Scientist: The target is a MarR family winged helix-turn-helix regulator from Sphingomonadales: MNEQFTQQMASRLDSVSAKLVRVVRRDQGSDLISPPRLAALAAIVRAGPLSLSALAAAEQVRAPTMSRVVEELVQEGLVLRETVPADRRSVRISATDAGRSLLERAGKQRVGALTKRLDTLAESEKRALLRAVELLERLTRAG

The starting binder is a nanobody, numbered sequentially along its chain: EVQLVESGGGVVQPGGSLRLSCVASRIDDDDDVMAWYRQTPGNQRDWLATITDSGSGTYADSVKGRFTVSRDNAKNTVYLQMNSLRPEDTALYYCRDLLFLYWGQGTLVTVSS

Computed backbone of the complex, before any changes:
């Protein structure tokens, strides 16, 4: 395989990956909870309790943008903002049980949408795709 | 294709109680995280309580100790039990599905002496 072949494969993989994300999102419906809210919620579930500034840094967004997302999540009962007793200027952000449950349900909905599309493939095509997925998992490991 | 229908509103005296219901007319769905809100004229809808699919509740400070959220998943129904009602609780009450972001039509609660 020459360098041109690998470059063409990389270009197609980049394009298909972006398209797959968009198509799955479309299948889930237009009124689904937004990706920025899901991303923030996932970060809070994984790393909370944490400060707004730590959350904004982790999600690579500006603090005012993250503040609006967090406020929306608070106004839905998915996240709590609590002052630290020892330092009332400090605010800690954590997920509620509802926030954890919603994140899990959103994940199941996404996998369900993918499953419906995968079910249109022949069994041999699914097996070939699985091998490609395994390779992609190796390529995306840190380190 | 999914609708949420609130019921159980009415007129009650201060100190009284009401139980609101929210029935989901879904065909084939799992139980979703659901929330209750209320709205007075000219104001945004205020969050009151959120209930997990398994029945665990989270509450706004303004209603803790007075309101309780519960559910009967066999009936696709979520409840808001409101105790020790005050005139300030007079509002249109809504339920909401938090995954798919749709609302019910609302049920009116009036607390008057």
């Amino acid at each position: 395989m020459n360098e041109q072949f690998t470059q063409q494969m990389a270009s197609r993989l980049d394009s298909v990956s972006a398209k797959l994300v968009r198509v799955v999102r479309r299948d889930q419906g237009s009124d689904l909870i937004s990706p920025p809210r899901l991303a923030a919620l996932a970060a809070i579930v994984r790393a909370g309790p944490l400060s707004l500034s730590a959350l904004a840094a982790a999600e690579q967004v500006r603090a005012p943008t993250m503040s609006r997302v967090v406020e929306e999540l608070v106004q839905e009962g998915l996240v709590l903002r609590e002052t630290v007793p020892a330092d009332r200027r400090s605010v800690r952000i954590s997920a509620t049980d509802a926030g954890r449950s919603l994140l899990e349900r959103a994940g199941k909905q996404r996998v369900g949408a993918l499953t419906k599309r995968l079910d249109t493939l022949a069994e041999s095509e699914k097996r070939a795709l699985l091998r490609a997925v395994e390779l992609l998992e190796r390529l995306t490991r840190a380190g | 294709e999914v609708q949420l229908v609130e019921s159980g509103g009415g007129v009650v005296q201060p100190g009284g109680s009401l139980r609101l219901s929210c029935v989901a007319s879904r065909i084939d769905d799992d139980d979703d995280v659901m929330a209750w809100y209320r709205q007075t004229p000219g104001n945004q809808r205020d969050w009151l309580a959120t209930i997990t699919d398994s029945g665990s509740g989270t509450y706004a400070d303004s209603v803790k100790g007075r309101f309780t959220v519960s559910r009967d998943n066999a009936k696709n129904t979520v409840y808001l039990q409101m105790n020790s009602l005050r005139p300030e609780d007079t509002a249109l009450y809504y339920c909401r599905d938090l995954l798919f972001l749709y609302w019910g039509q609302g049920t009116l609660v009036t607390v008057s002496s």

Where does it sit?

Colleague: Across helices and loops of the target, including Asp31 to Ile33, Gln75 to Leu78 and Thr96 to Gln109. The nanobody uses all three CDR loops and some framework. Every structure and binding change here is computed by a model, and none is measured.

Scientist: The binder's Arg96, in CDR3, forms a salt bridge with the target's Glu76. What is the predicted verdict on Arg96 to Asp?

Colleague: Strongly detrimental, with no reliable placement of the binder. Reversing the charge probably turns attraction into repulsion.

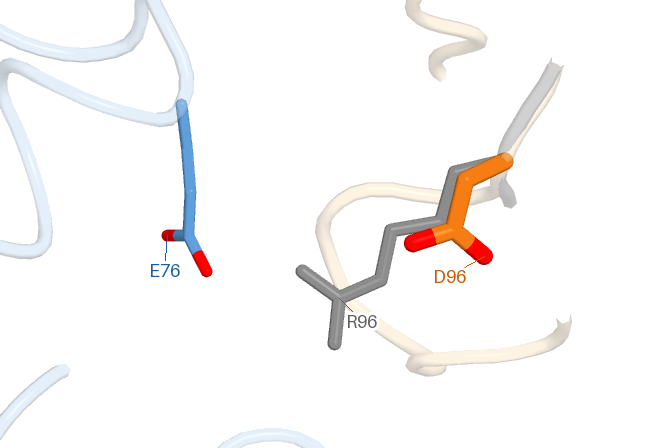
Arg96 to Asp overlaid on the earlier pose near Glu76, with the old side chain gray, the new one orange and target residues blue. These views use one predicted model apiece and draw its polar contacts as dashes; the text goes by what most predictions agree on, which may be fewer bonds.

Scientist: Phe100, also in CDR3, rests against the target's Leu32 and Gln109. Is Phe100 to His a predicted gain, a loss or neutral?

Colleague: Neutral, so Phe stays. His hydrogen bonds to the target's Gln109, which may offset the lost packing while keeping a flat ring.

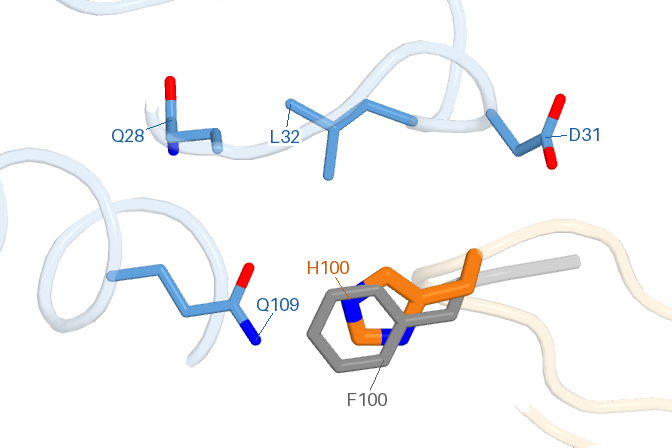
Phe100 to His, with the target's Gln28, Asp31, Leu32 and Gln109.

Scientist: Neighboring Leu98 lies against the target's Glu76 and Leu78. How would you describe the expected impact of Leu98 to Gly with Phe100 to Ile?

Colleague: Very negative, and no convincing complex emerges. One substitution removes a side chain and the other a ring, but this variant cannot apportion the blame.

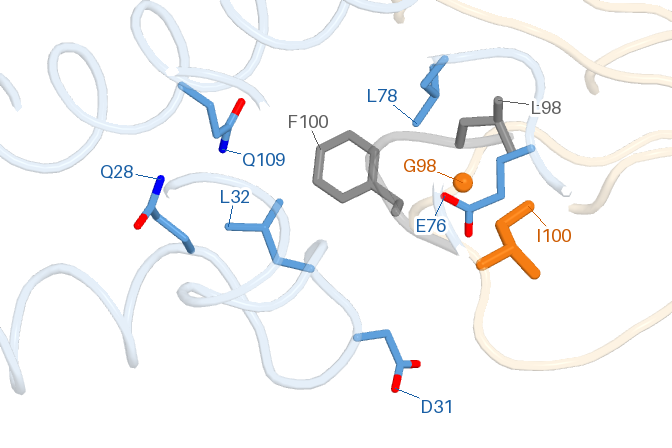
Leu98 to Gly and Phe100 to Ile overlaid on the earlier pose, near the target's Leu32, Glu76, Leu78 and Gln109.

Scientist: The binder's Leu99 packs against the target's Leu32, Leu102 and Ala106, with a backbone-to-backbone hydrogen bond to Ile33. Is Leu99 to Asp predicted to bind more tightly or more loosely?

Colleague: Far more loosely, without a trustworthy pose. Burying a carboxylate among those nonpolar residues is probably costly.

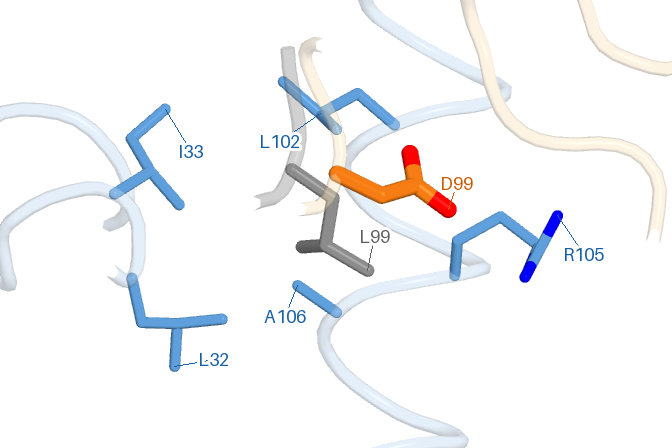
Leu99 to Asp overlaid on the earlier pose, among the target's Leu32, Ile33, Leu102 and Ala106.

Scientist: True or false: Phe100 to Leu, replacing the ring beside the target's Leu32 and Gln109, changes predicted binding very little.

Colleague: False; it deteriorates sharply, and the binder's position becomes uncertain. Since His is tolerated, a flat shape may matter more here than hydrophobicity.

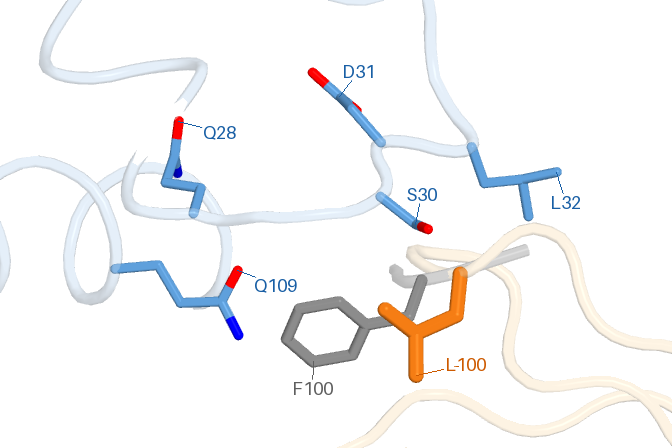
Phe100 to Leu, with the target's Gln28, Asp31, Leu32 and Gln109.

Scientist: Does Leu99 to Arg, in the patch formed by the target's Leu32, Leu102 and Ala106, improve predicted binding?

Colleague: No, it is much worse, with no dependable arrangement. The patch seems to reject either charge, and the target's nearby Arg105 may add repulsion.

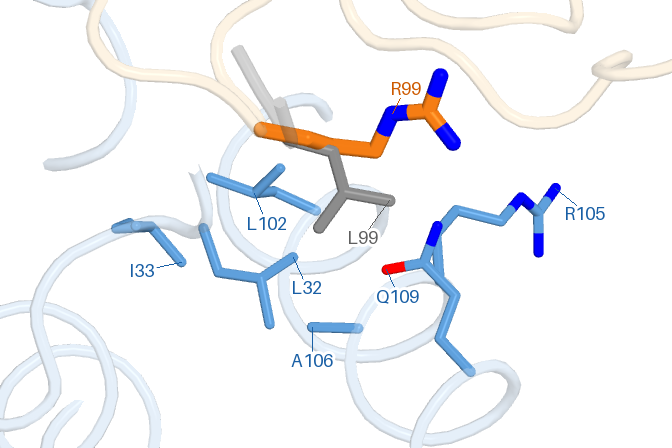
Leu99 to Arg, with the target's Leu32, Ile33, Leu102, Arg105 and Ala106.

Scientist: Leu101 in CDR3 contacts the target's Asp31, Leu32 and Ile33. What is the computed verdict on Leu101 to Gln?

Colleague: Beneficial, making this the best design so far. Gln keeps the target's Asp31 and Ile33 but leaves Leu32, and the binder's Thr50 loses its packing against the target's Ala98. Those losses don't explain a gain, though an amide may suit a spot near the target's charged Asp31 and Arg37.

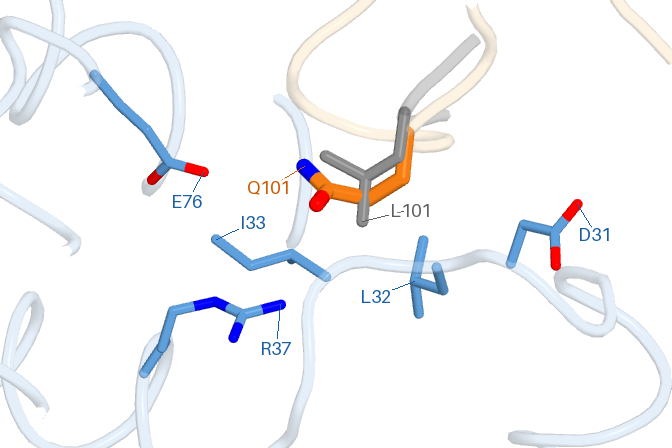
Leu101 to Gln, with the target's Asp31, Leu32, Ile33 and Arg37.

Scientist: With Gln101 in place, Leu99 touches the target's Arg105 as well as Leu32, Leu102 and Ala106, and still bonds to Ile33. Leu99 to Val: predicted gain, loss or neutral?

Colleague: A large loss. Val retains only the target's Leu102, and the backbone bond disappears, although the binder's Asp31 gains packing against the target's Arg105. Val is probably too short to fill the space.

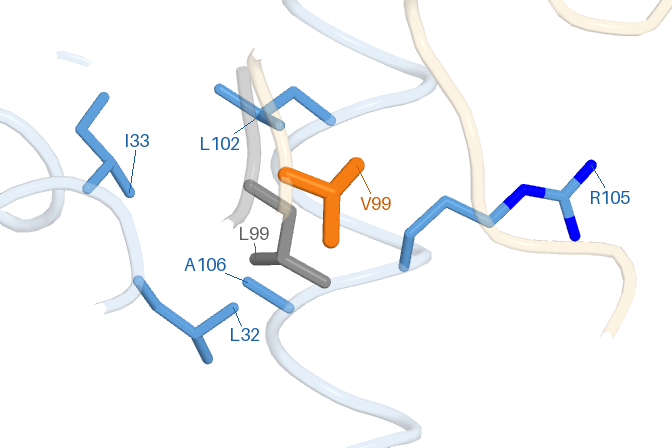
Leu99 to Val, with the target's Leu32, Ile33, Leu102, Arg105 and Ala106.

Scientist: Thr58 in CDR2 grazes the target's Gly77 and Thr96, while the binder's Arg96 pairs with the target's Glu76. What impact is expected from Thr58 to Glu with Arg96 to Asn?

Colleague: Strongly negative; the model cannot settle on a complex. Losing the salt bridge is a plausible cause, consistent with the Asp variant, but Glu58 could contribute.

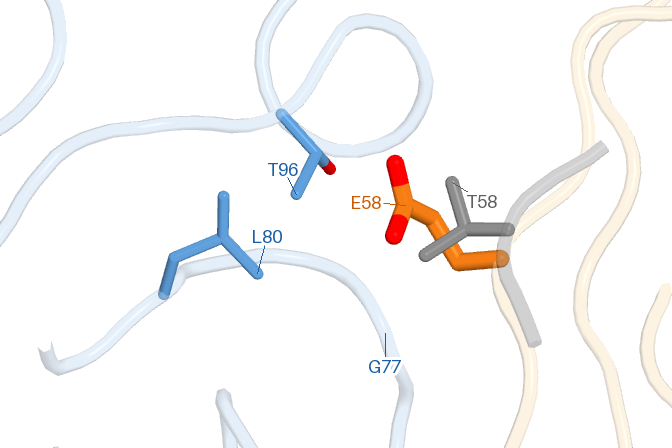
Thr58 to Glu, with the target's Gly77, Leu80 and Thr96.

Scientist: Take Phe100 to Ile alone, where the ring meets the target's Leu32 and Gln109. Is that modelled as tighter or looser than the best design so far?

Colleague: Looser. Ile only brushes the target's Asp31, Leu32 and Arg105. Like Leu, it seems a poor stand-in for a flat ring.

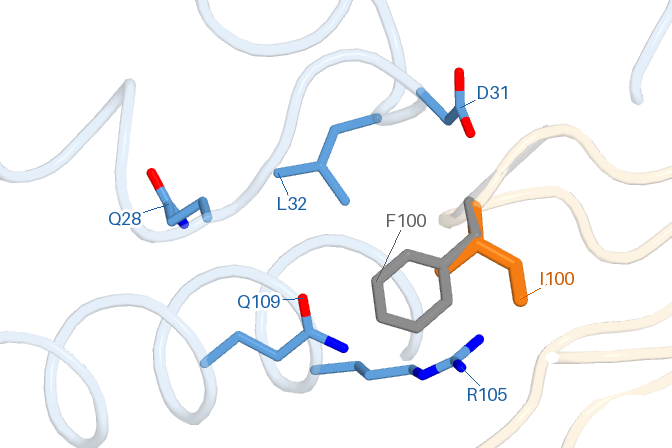
Phe100 to Ile, with the target's Asp31, Leu32, Arg105 and Gln109.

Scientist: Thr50 in CDR2 hydrogen bonds to the backbone of the target's Glu76, and Phe100 still leans on Leu32 and Gln109. True or false: Thr50 to Asp with Phe100 to Trp leaves predicted binding little changed.

Colleague: False; it falls steeply, and no credible pose remains. Asp would bring negative charge near the target's Glu76, and Trp may be too bulky. Either could be responsible.

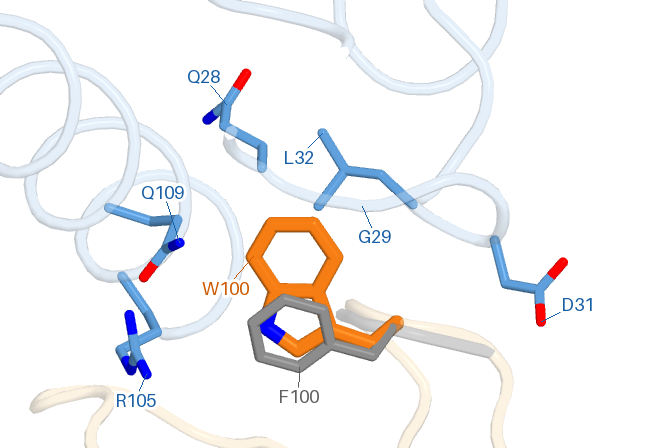
Phe100 to Trp overlaid on the earlier pose, near the target's Asp31, Leu32, Arg105 and Gln109.

Scientist: Ser56 in CDR2 just reaches the target's Asp97. Does Ser56 to Thr raise predicted binding?

Colleague: No, it stays about the same, and Ser is kept. Thr makes the same glancing contact, so its extra methyl group apparently adds little.

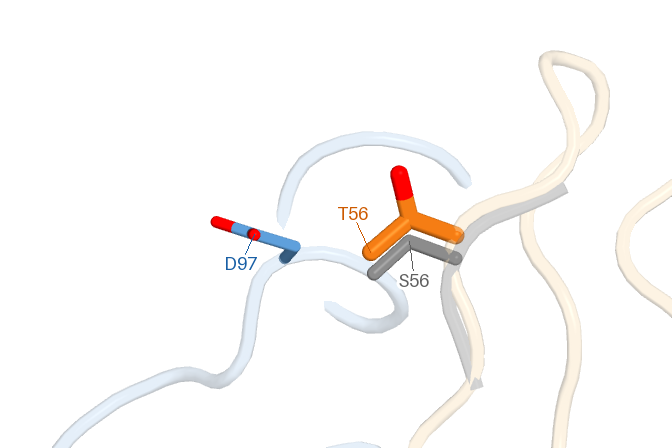
Ser56 to Thr, with the target's Asp97.

Scientist: What is the predicted verdict on Leu98 to Val, where Leu sits against the target's Glu76 and Leu78?

Colleague: Detrimental. Val keeps the target's Leu78 and touches Leu102 but loses Glu76. The longer Leu probably spans this surface better.

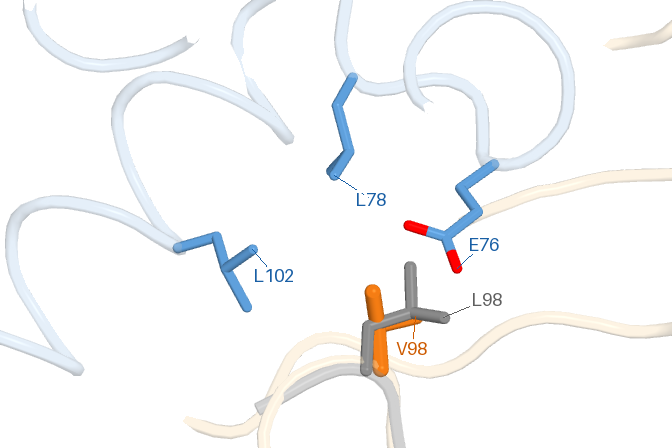
Leu98 to Val, with the target's Glu76, Leu78 and Leu102.

Scientist: Leu99 still contacts the target's Leu32, Ile33, Leu102, Arg105 and Ala106. Is Leu99 to Tyr a computed gain, a loss or neutral?

Colleague: A gain, and it becomes the best design so far. Tyr preserves those contacts, including the backbone bond, adds packing against the target's Gln28, Ile33 and Gln109, and hydrogen bonds to Gln28. The binder's Gln101 also picks up the target's Leu32. The uncharged ring likely fills the nonpolar patch while its hydroxyl reaches a polar rim.

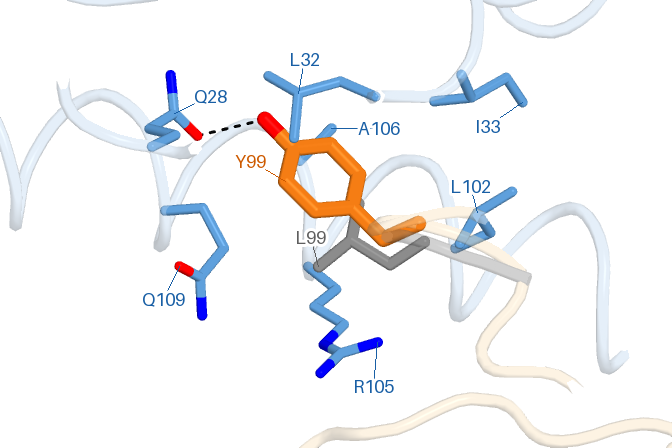
Leu99 to Tyr, with the target's Gln28, Leu32, Ile33, Leu102, Arg105, Ala106 and Gln109.

Scientist: Tyr99 now occupies that patch, and Val33 in CDR1 packs against the target's Ser101 and Leu102. How would you describe the expected effect of Val33 to Asn with Tyr99 to Ser?

Colleague: Heavily negative, with no clear binding position. Both put polar groups where nonpolar surface met the target's Leu102. Shrinking residue 99 fits the earlier Val result, but the two effects cannot be separated.

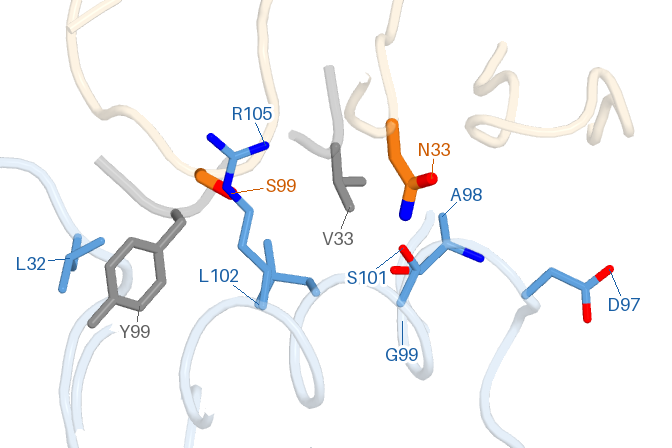
Tyr99 to Ser and Val33 to Asn, with the target's Leu32, Ala98, Ser101, Leu102 and Arg105.

Scientist: In the best design so far, Gln101 touches the target's Asp31, Leu32 and Ile33 and hydrogen bonds to Arg37. Is Gln101 to Met predicted to hold more tightly or more loosely?

Colleague: More loosely. Met keeps the packing but loses that hydrogen bond, and the salt bridge from the binder's Arg96 to the target's Glu76 also goes. With Gln outperforming both Leu and Met, polarity seems useful here.

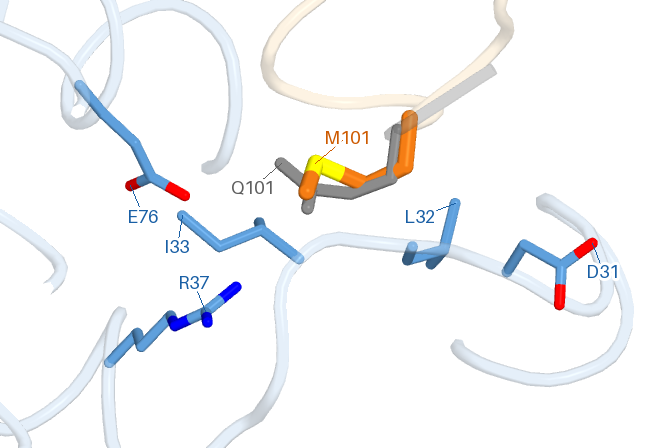
Gln101 to Met, with the target's Asp31, Leu32, Ile33, Arg37 and Glu76.

Scientist: Leu98 now contacts the target's Glu76, Leu78 and Leu102. True or false: Leu98 to Gly alone hardly changes predicted binding.

Colleague: False; it drops severely, leaving the pose unresolved. Gly probably opens a cavity and loosens the loop, extending the trend seen with Val.

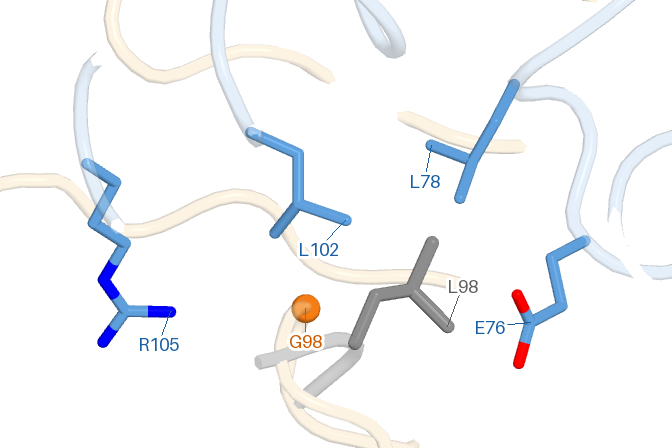
Leu98 to Gly overlaid on the earlier pose, near the target's Glu76, Leu78 and Leu102.

Scientist: In CDR2, Thr52 packs against the target's Asp97, Ala98 and Ser101, while Asp53 skims Ser101. Do Thr52 to Ser and Asp53 to Ser together improve predicted binding?

Colleague: Yes, it goes up, and both are kept. Ser52 retains the target's Asp97 and Ala98, Ser53 hydrogen bonds to the target's Ser101 through both backbone and side chain, and the binder's Ser56 now packs against the target's Asp97. Smaller, uncharged side chains may let the loop settle closer, though neither substitution can take the credit alone.

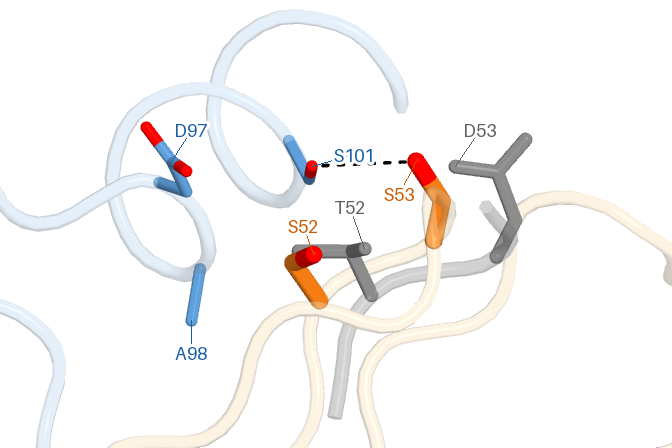
Thr52 to Ser and Asp53 to Ser, with the target's Asp97, Ala98 and Ser101.

Scientist: Which design is best overall?

Colleague: The one combining Thr52 to Ser, Asp53 to Ser, Leu99 to Tyr and Leu101 to Gln. It has a confidently modelled interface and is predicted to bind far better than the start: EVQLVESGGGVVQPGGSLRLSCVASRIDDDDDVMAWYRQTPGNQRDWLATISSSGSGTYADSVKGRFTVSRDNAKNTVYLQMNSLRPEDTALYYCRDLYFQYWGQGTLVTVSS

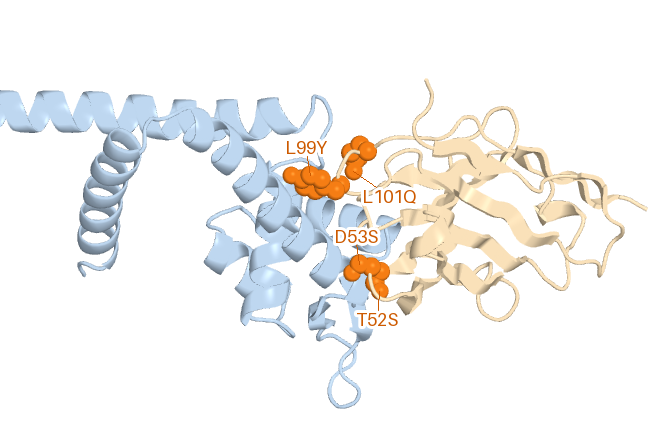
The final complex, with the target pale blue, the binder pale orange and side chains that differ from the start as orange spheres.

Scientist: What does this target want from a binder?

Colleague: The predictions favor an interface built around CDR3. They prefer Arg96 opposite the target's Glu76, a full-sized Leu98 against its Leu78, and Tyr99 covering its Leu32, Leu102 and Ala106 while bonding to Gln28 and the Ile33 backbone. Binder position 100 suits a flat ring such as Phe or His. Position 101 favors polar Gln, although its bond to the target's Arg37 is absent from the final model.

Around that core, the predictions favor serines at binder positions 52 and 53, as a pair, facing the target's helix from Asp97 to Ser101. The final model also has CDR1 aspartates pairing with the target's Arg105 and Lys108, and framework Trp47 lying on its Gln75 to Gly77, though no variant probes these.

On the binder, the predictions argue against removing the positive charge at 96, shortening 98, putting a charged or small residue at 99, using branched aliphatic side chains at 100, and making 101 nonpolar.